# Reading a minibinder's interface with hemocytin

The surface this binder covers is made of loops on the F5/8 type C domain of hemocytin, from the silkworm Bombyx mori. It offers exposed phenylalanines and isoleucines, a stretch of small and polar residues, and two adjacent acidic side chains. The binder is a helical miniprotein of 66 residues.

Target sequence: CSPDNYIDLVMGDEPLPDTAFSASSEFSEIFAPHNARLNRGPTNSGAGSWNPKVNNDKQYIQVELPRREPIYGVVLQGSPIFDQYVTSYEIMYGDDGNTFSTVDGPDGKPKIFRGPIDNTHPVKQMISPPIEAKVVRIRPLTWHDEISLRLEIIGC

Starting binder: RERLERLDPRRLRRLRERYAPEYVEAALDMLERVVERFGPDGEYSDDDLLEMLVAYYAAKAERERR

Co-folded model of the target and the binder:
């Protein structure tokens, strides 16, 4: 797949339904995982980002795609409201929501991806080689202020 | 804050009694922007959304203690 043919799997021509998103926890209903859509702001339905109940490295958000896809990367963004964003994270993936693999670095250990440096500008991270997955999970490792994110998934 | 005339005044009074005014005012400012852009009452009533916003601003401020 050439870069000119990359597509957005979350907010493309047919945005994913709210039911495609889940998480370990949410701070409250207005921070539920389905709010975590790249470049979206707050609405009368929510605050525009996912924030977990507590800020620790045990939290995750995940997206279930309609079918197994080649995944070329992810894009993370912070909160549309607060100066809050995830600064590093791991990516996990699978097919059934029960068994997950981790995207590993060249040393065979989980790759640590660098996230945004402010709450507004999205940061794209490519996955090479691409993975094949139906479910993609983001596990924040470090953050500024609080865990808060919006995301997109790059396919082809 | 004319766009927020539909708020229940008793619920707002209880929020003002329960929370420091800066959190209530920040939440009212945010709600007004949401209502202006997206109209009143969406998935959550404006009263419910306001309360959720006030609680969040207060919780965030508490976590930011030096």
């Amino acid at each position: 797949c050439s870069p000119d043919n990359y597509i957005d799997l979350v907010m493309g021509d047919e945005p994913l339904p709210d039911t495609a998103f889940s998480a370990s926890s949410e701070f409250s209903e207005i921070f539920a995982p389905h709010n975590a859509r790249l470049n979206r702001g707050p609405t009368n339905s929510g605050a525009g980002s996912w924030n977990p109940k507590v800020n620790n490295d045990k939290q995750y958000i995940q997206v279930e795609l309609p079918r197994r896809e080649p995944i070329y990367g992810v894009v993370l963004q912070g909160s549309p409201i607060f100066d809050q964003y995830v600064t590093s994270y791991e990516i996990m993936y699978g097919d059934d929501g029960n068994t997950f693999s981790t995207v590993d670095g060249p040393d065979g250990k989980p790759k640590i991806f660098r996230g945004p440096i402010d709450n507004t500008h999205p940061v794209k991270q490519m996955i090479s080689p691409p993975i094949e997955a139906k479910v993609v999970r983001i596990r924040p490792l470090t953050w500024h202020d609080e865990i808060s994110l919006r995301l997109e998934i790059i396919g082809c | 804050r004319e766009r927020l005339e539909r708020l229940d005044p008793r619920r707002l009074r209880r929020l003002r009694e329960r929370y420091a005014p800066e959190y209530v005012e920040a939440a009212l400012d945010m709600l007004e922007r949401v209502v202006e852009r997206f109209g009143p009452d969406g998935e959550y009533s404006d009263d419910d959304l306001l309360e959720m916003l006030v609680a969040y601003y207060a919780a965030k401020a508490e976590r930011e203690r030096r």

Every structure and every effect on binding here is computed rather than measured. Each variant makes one or two swaps in the template, the best binder so far.

## 1. Position 30

Does the variant with M to Q at position 30 retain less affinity than the template?

Prediction: No, it retains about the same. In helix 3, methionine rests against target P42 and I81. Glutamine, in a shifted pose, hydrogen-bonds to the I81 backbone and touches F82, apparently an even trade. The template stays.

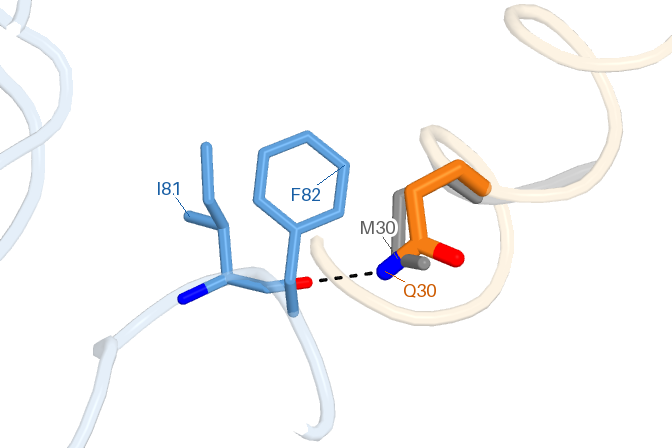
M to Q at position 30, with the old side chain gray, the new one orange, and target I81 and F82 blue. Dashes in these pictures mark polar contacts in a single prediction; only those that persist from model to model count as bonds in the text.

## 2. Positions 38 and 59

In what direction, if any, do F to I at position 38 and A to M at position 59 move binding?

Prediction: It stays about where it is. Isoleucine keeps target P42 but loses T43 and a backbone hydrogen bond to N44. Methionine reaches target S28 as well as F27. Neither swap is kept.

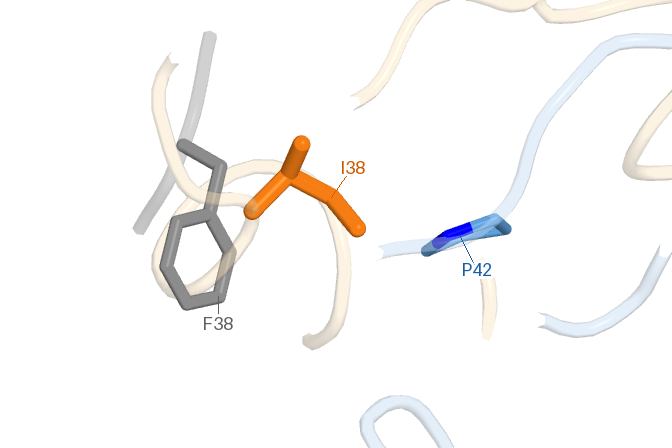
F to I at position 38, beside target P42.

## 3. Positions 42 and 63

Are G to T at position 42 and R to N at position 63 deleterious to binding?

Prediction: Yes, deleterious. Arginine's salt bridge to target E146 disappears, and the shorter, neutral asparagine only grazes F27. That is a plausible cost, though replacing the binder's flexible loop glycine may also matter.

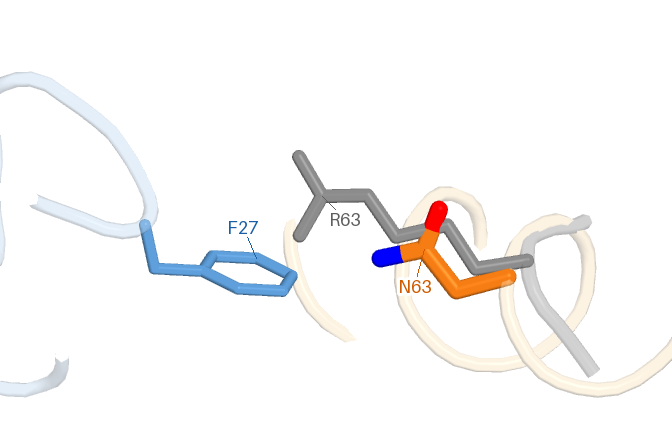
R to N at position 63, near target F27.

## 4. Positions 45 and 52

Would the variant with S to D at position 45 and M to Q at position 52 bind less well?

Prediction: Yes, less well. Binder position 45 makes no lasting contact either way. Glutamine still meets target I30 and adds hydrogen bonds to the T43 and N44 backbone, which may not repay the cost of stripping water from its amide.

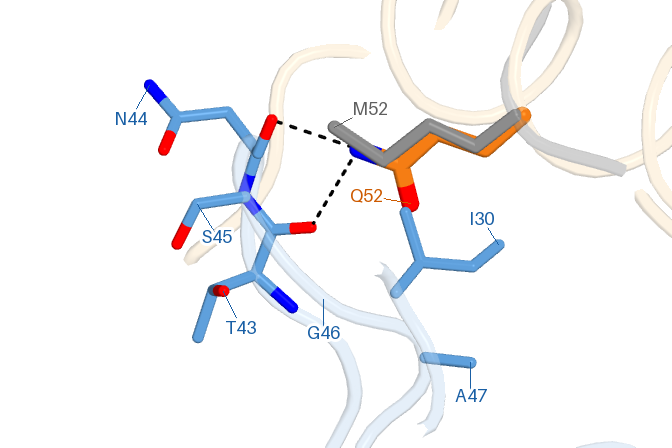
M to Q at position 52, with target I30, T43 and N44.

## 5. Positions 30 and 38

Do M to Y at position 30 and F to Q at position 38 give better affinity?

Prediction: No, about equal affinity. The binder shifts, tyrosine hydrogen-bonding to the backbone of target I81 and glutamine to target N119. Helix 3 seems to have several comparable ways to sit.

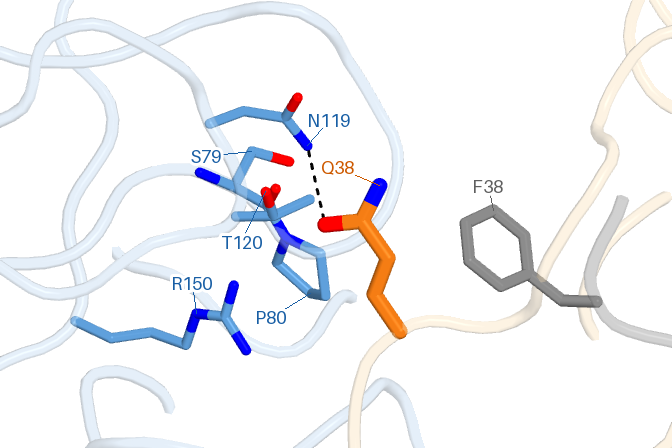
F to Q at position 38, among target P80, N119 and T120.

## 6. Positions 41 and 56

With D to T at position 41 and Y to M at position 56, does the binder retain less affinity?

Prediction: Yes, it retains less. Tyrosine, on helix 4, nestles among target F27, F31 and F82 and hydrogen-bonds to N51, Q84 and E146. The variant docks differently, with methionine by target I30 and threonine on I81 and F82, suggesting a lost aromatic anchor.

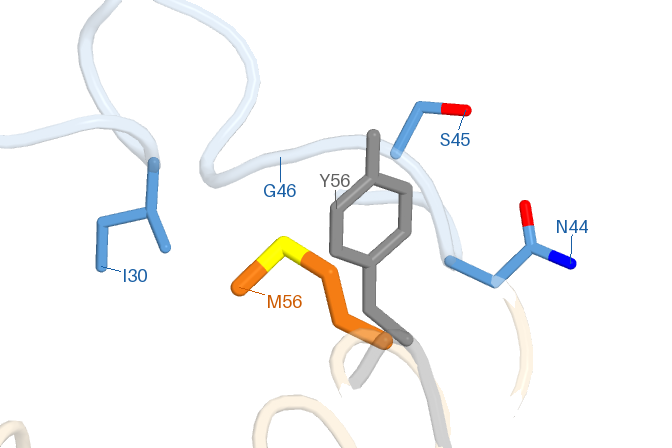
Y to M at position 56, with target I30, N44, S45 and G46.

## 7. Positions 34 and 42

Which way, if at all, do V to Q at position 34 and G to Q at position 42 move binding?

Prediction: Probably downward. Binder position 34 trades packing against target P42, T43 and N44 for a hydrogen bond to the I81 backbone. The loop glutamine hardly reaches the target, and neither swap can be singled out.

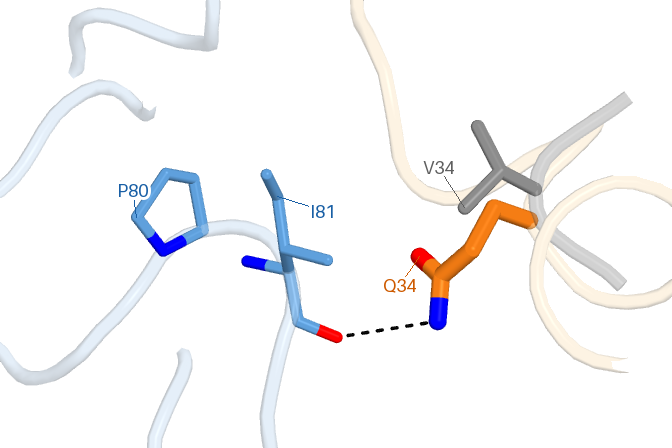
V to Q at position 34, beside target P80 and I81.

## 8. Positions 52 and 56

Do M to K at position 52 and Y to R at position 56 harm binding?

Prediction: Yes, severely. No reliable bound arrangement emerges, so there are no new contacts to read. The likely problem is placing two positive charges against the hydrophobic patch of target F27, I30, F31 and F82.

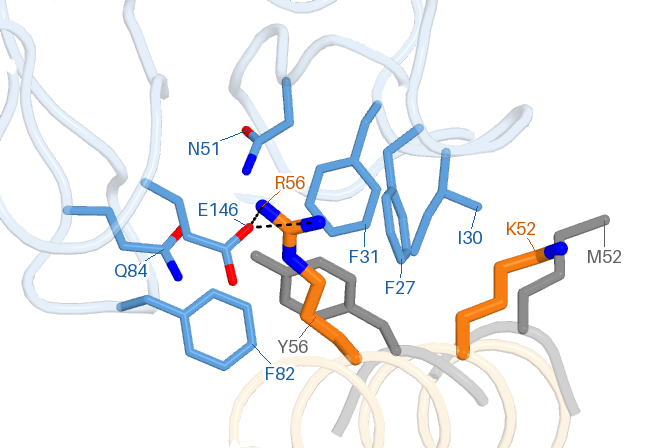
M to K at position 52 and Y to R at position 56, with target F27, I30, F31 and F82.

## 9. Positions 42 and 64

Would G to T at position 42 with E to R at position 64 bind less well than the template?

Prediction: Yes, less well. Arginine turns a repulsion with target D145 into a salt bridge, which does not explain the loss. Threonine makes no stable contact, but every variant replacing binder G42 trends downward, hinting that the loop needs glycine's flexibility.

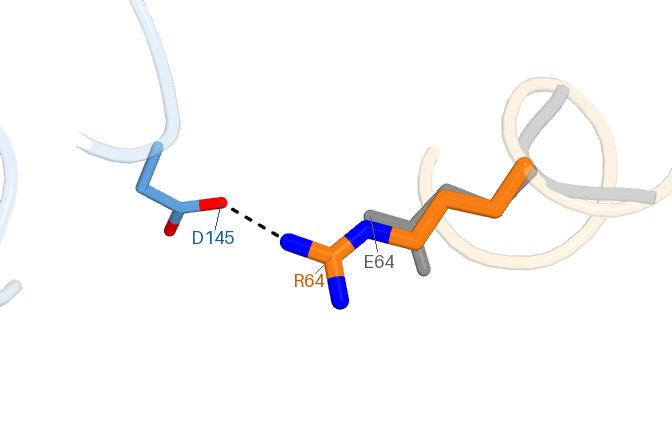
E to R at position 64, beside target D145.

## 10. Position 60

Does K to R at position 60 give better affinity than the template has?

Prediction: Yes, better affinity. Lysine touches target F82 and pairs with D145. Arginine's broad charged group bridges both D145 and E146, plausibly the source of the gain, while the pose shifts and binder V34 moves onto target I81. This becomes the template.

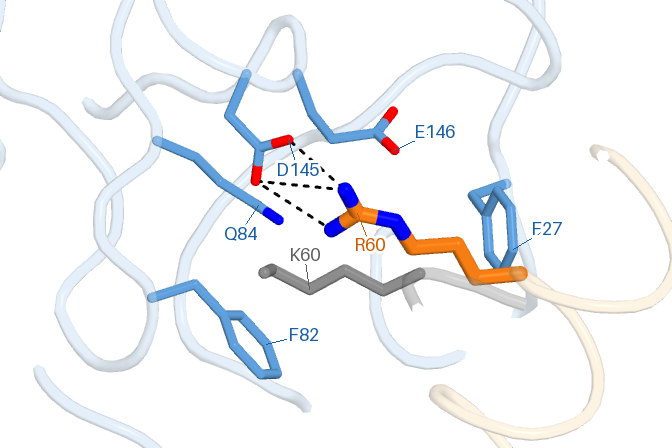
K to R at position 60, with target F82, D145 and E146.

## 11. Positions 30 and 52

Does the variant with M to K at position 30 and M to Q at position 52 retain less affinity?

Prediction: Yes, it retains less. Lysine preserves the packing against target I81 and F82 and adds a backbone hydrogen bond. Glutamine keeps target I30 but loses G46, perhaps fitting this spot less snugly than methionine.

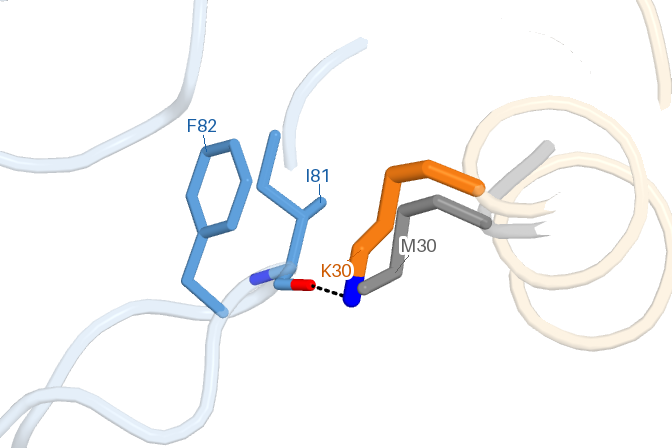
M to K at position 30, against target I81 and F82.

## 12. Position 44

In what direction, if any, does Y to T at position 44 move binding?

Prediction: Downward. Both loop residues lie against target P42, T43 and N44, and threonine even adds a hydrogen bond to N44. The contacts leave the loss unexplained, though a broad ring may cover this stretch better.

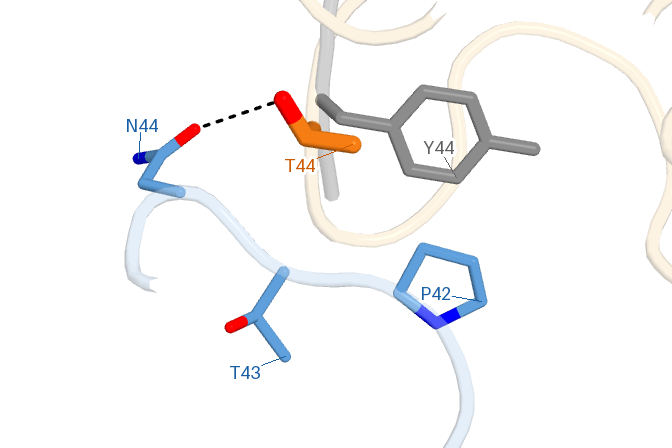
Y to T at position 44, along target P42, T43 and N44.

## 13. Positions 44 and 60

Are Y to F at position 44 and R to K at position 60 deleterious?

Prediction: No, together they are advantageous. Phenylalanine keeps a ring on target P42 and T43, while binder D48 takes over the contact with target N44. The restored lysine now bridges both target D145 and E146, so that pairing does not require arginine. Both swaps carry forward.

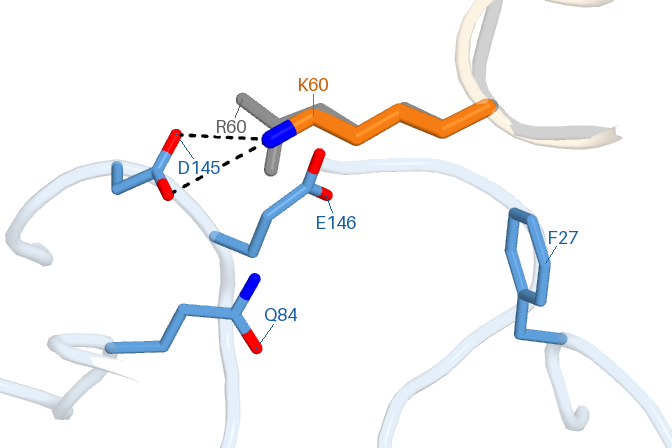
R to K at position 60, with target D145 and E146.

## 14. Position 38

Would the variant with F to Y at position 38 bind less well?

Prediction: No, about as well. The ring stays on target G41 and P42 but leaves P80, while binder E43 gains a salt bridge to target R40. The changes appear to balance, and phenylalanine stays.

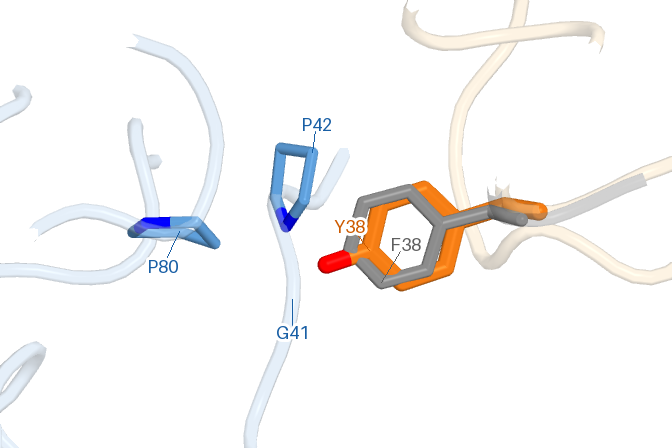
F to Y at position 38, near target G41, P42 and P80.

## 15. Positions 52 and 59

Do M to Q at position 52 and A to K at position 59 improve affinity?

Prediction: No, affinity is far poorer. Lysine touches target F27, as alanine does. Glutamine leaves target N44 and G46 to hydrogen-bond with S28 and the E29 and I30 backbone. The accompanying shift pulls binder M30 off target F82 and binder V34 off target I81, possibly compounding the damage.

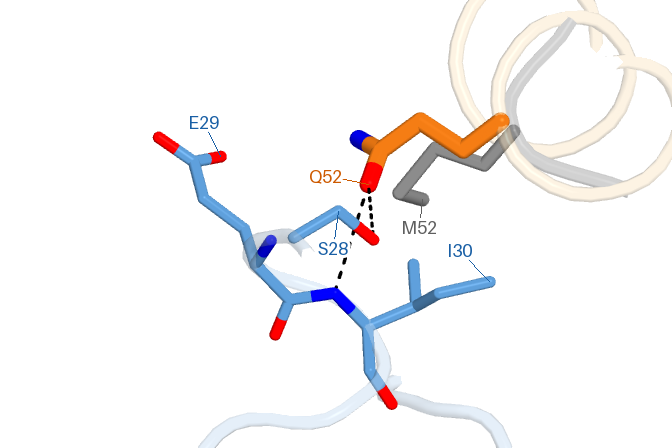
M to Q at position 52, with target S28, E29 and I30.

## 16. Position 43

With E to L at position 43, does the binder retain less affinity?

Prediction: No, it retains about the same. Either loop residue only brushes target P42, T43 and N44, so leucine presumably has little to bury itself against. The template is unchanged.

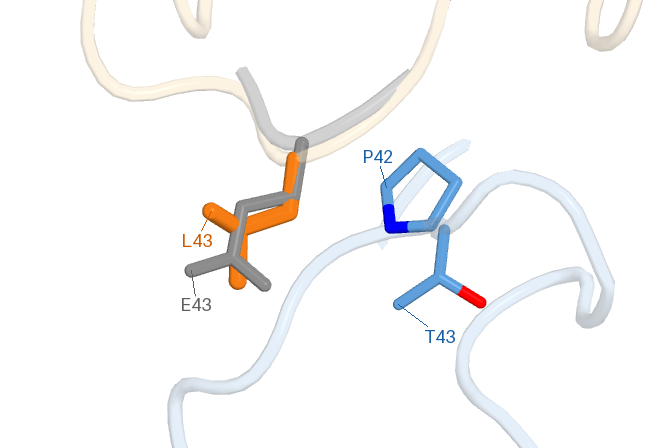
E to L at position 43, near target P42 and T43.

## 17. Positions 45 and 48

Which way, if at all, do S to D at position 45 and D to I at position 48 move binding?

Prediction: Upward. Binder position 45 keeps its backbone hydrogen bond to target N44, and position 48 still lies against that residue. Isoleucine may be easier to bury than a carboxylate, and the new aspartate may cap helix 4, but their contributions are not separated. Both enter the template.

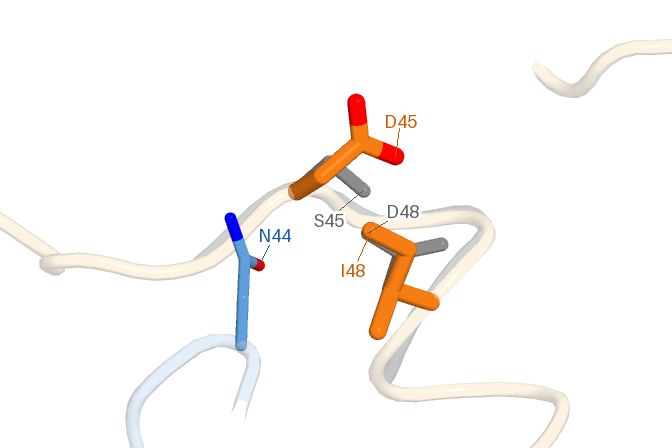
S to D at position 45 and D to I at position 48, around target N44.

## 18. Positions 30 and 52

On this template, are M to K at position 30 and M to Q at position 52 deleterious?

Prediction: Yes, deleterious. Lysine again holds target I81 and F82. Glutamine stays on target I30 and exchanges G46 for a hydrogen bond to the N44 backbone, seemingly a poor substitute for nonpolar packing.

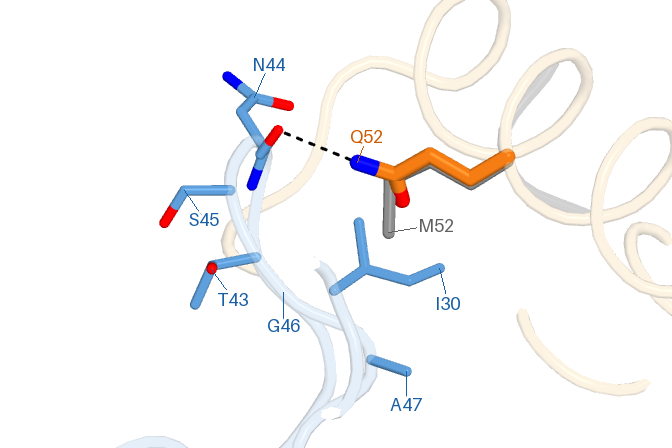
M to Q at position 52, with target I30, N44 and G46.

## 19. Positions 30 and 59

Would the variant with M to K at position 30 and A to K at position 59 bind less well?

Prediction: No, about as well. The lysines preserve the packing, one on target I81 and F82 and the other on F27, and each adds a backbone hydrogen bond. Neither is kept. Their tolerance here points to glutamine at binder position 52 as the likely liability in variants 11, 15 and 18.

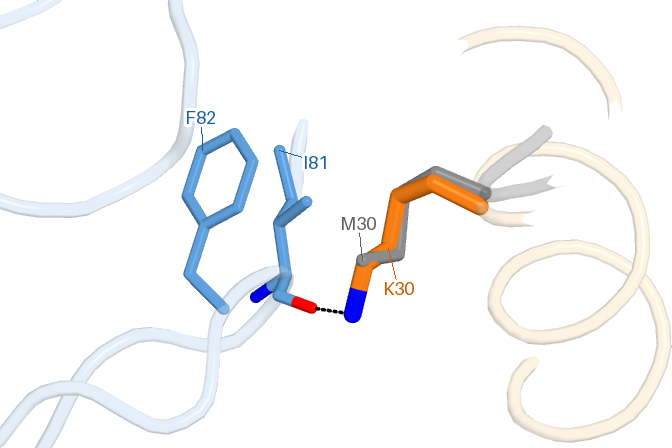
M to K at position 30, beside target I81 and F82.

## What does this target want?

The best design is variant 17, predicted to bind far better than the start, with a confidently modelled interface. Its net swaps are Y to F at position 44, S to D at position 45 and D to I at position 48.

Final binder: RERLERLDPRRLRRLRERYAPEYVEAALDMLERVVERFGPDGEFDDDILLEMLVAYYAAKAERERR

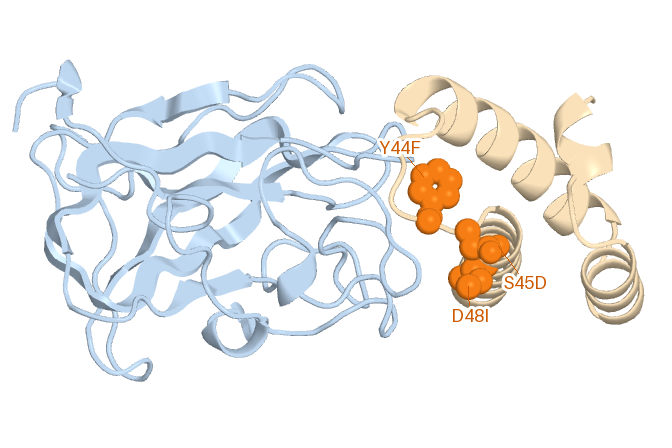
The final complex, with the target pale blue, the binder pale orange and the changed side chains as orange spheres.

The predictions favor a hydrophobic center on helix 4, with binder Y56 among target F27, F31 and F82, and binder M52 against target I30 and G46. Alongside it, they favor positive side chains at binder positions 60 and 63, facing the acidic pair of target D145 and E146.

Along target P42 to N44, they favor an aromatic ring at binder position 44 and the combination of aspartate at 45 with isoleucine at 48. Binder positions 30, 38, 43 and 59 appear more forgiving, while V34 is probably best retained.

They disfavor polar or charged residues at binder position 52, removing the ring at 44 or 56, and possibly replacing G42, although most of this evidence comes from paired swaps. On this surface, an added hydrogen bond or salt bridge is no assurance of better predicted binding.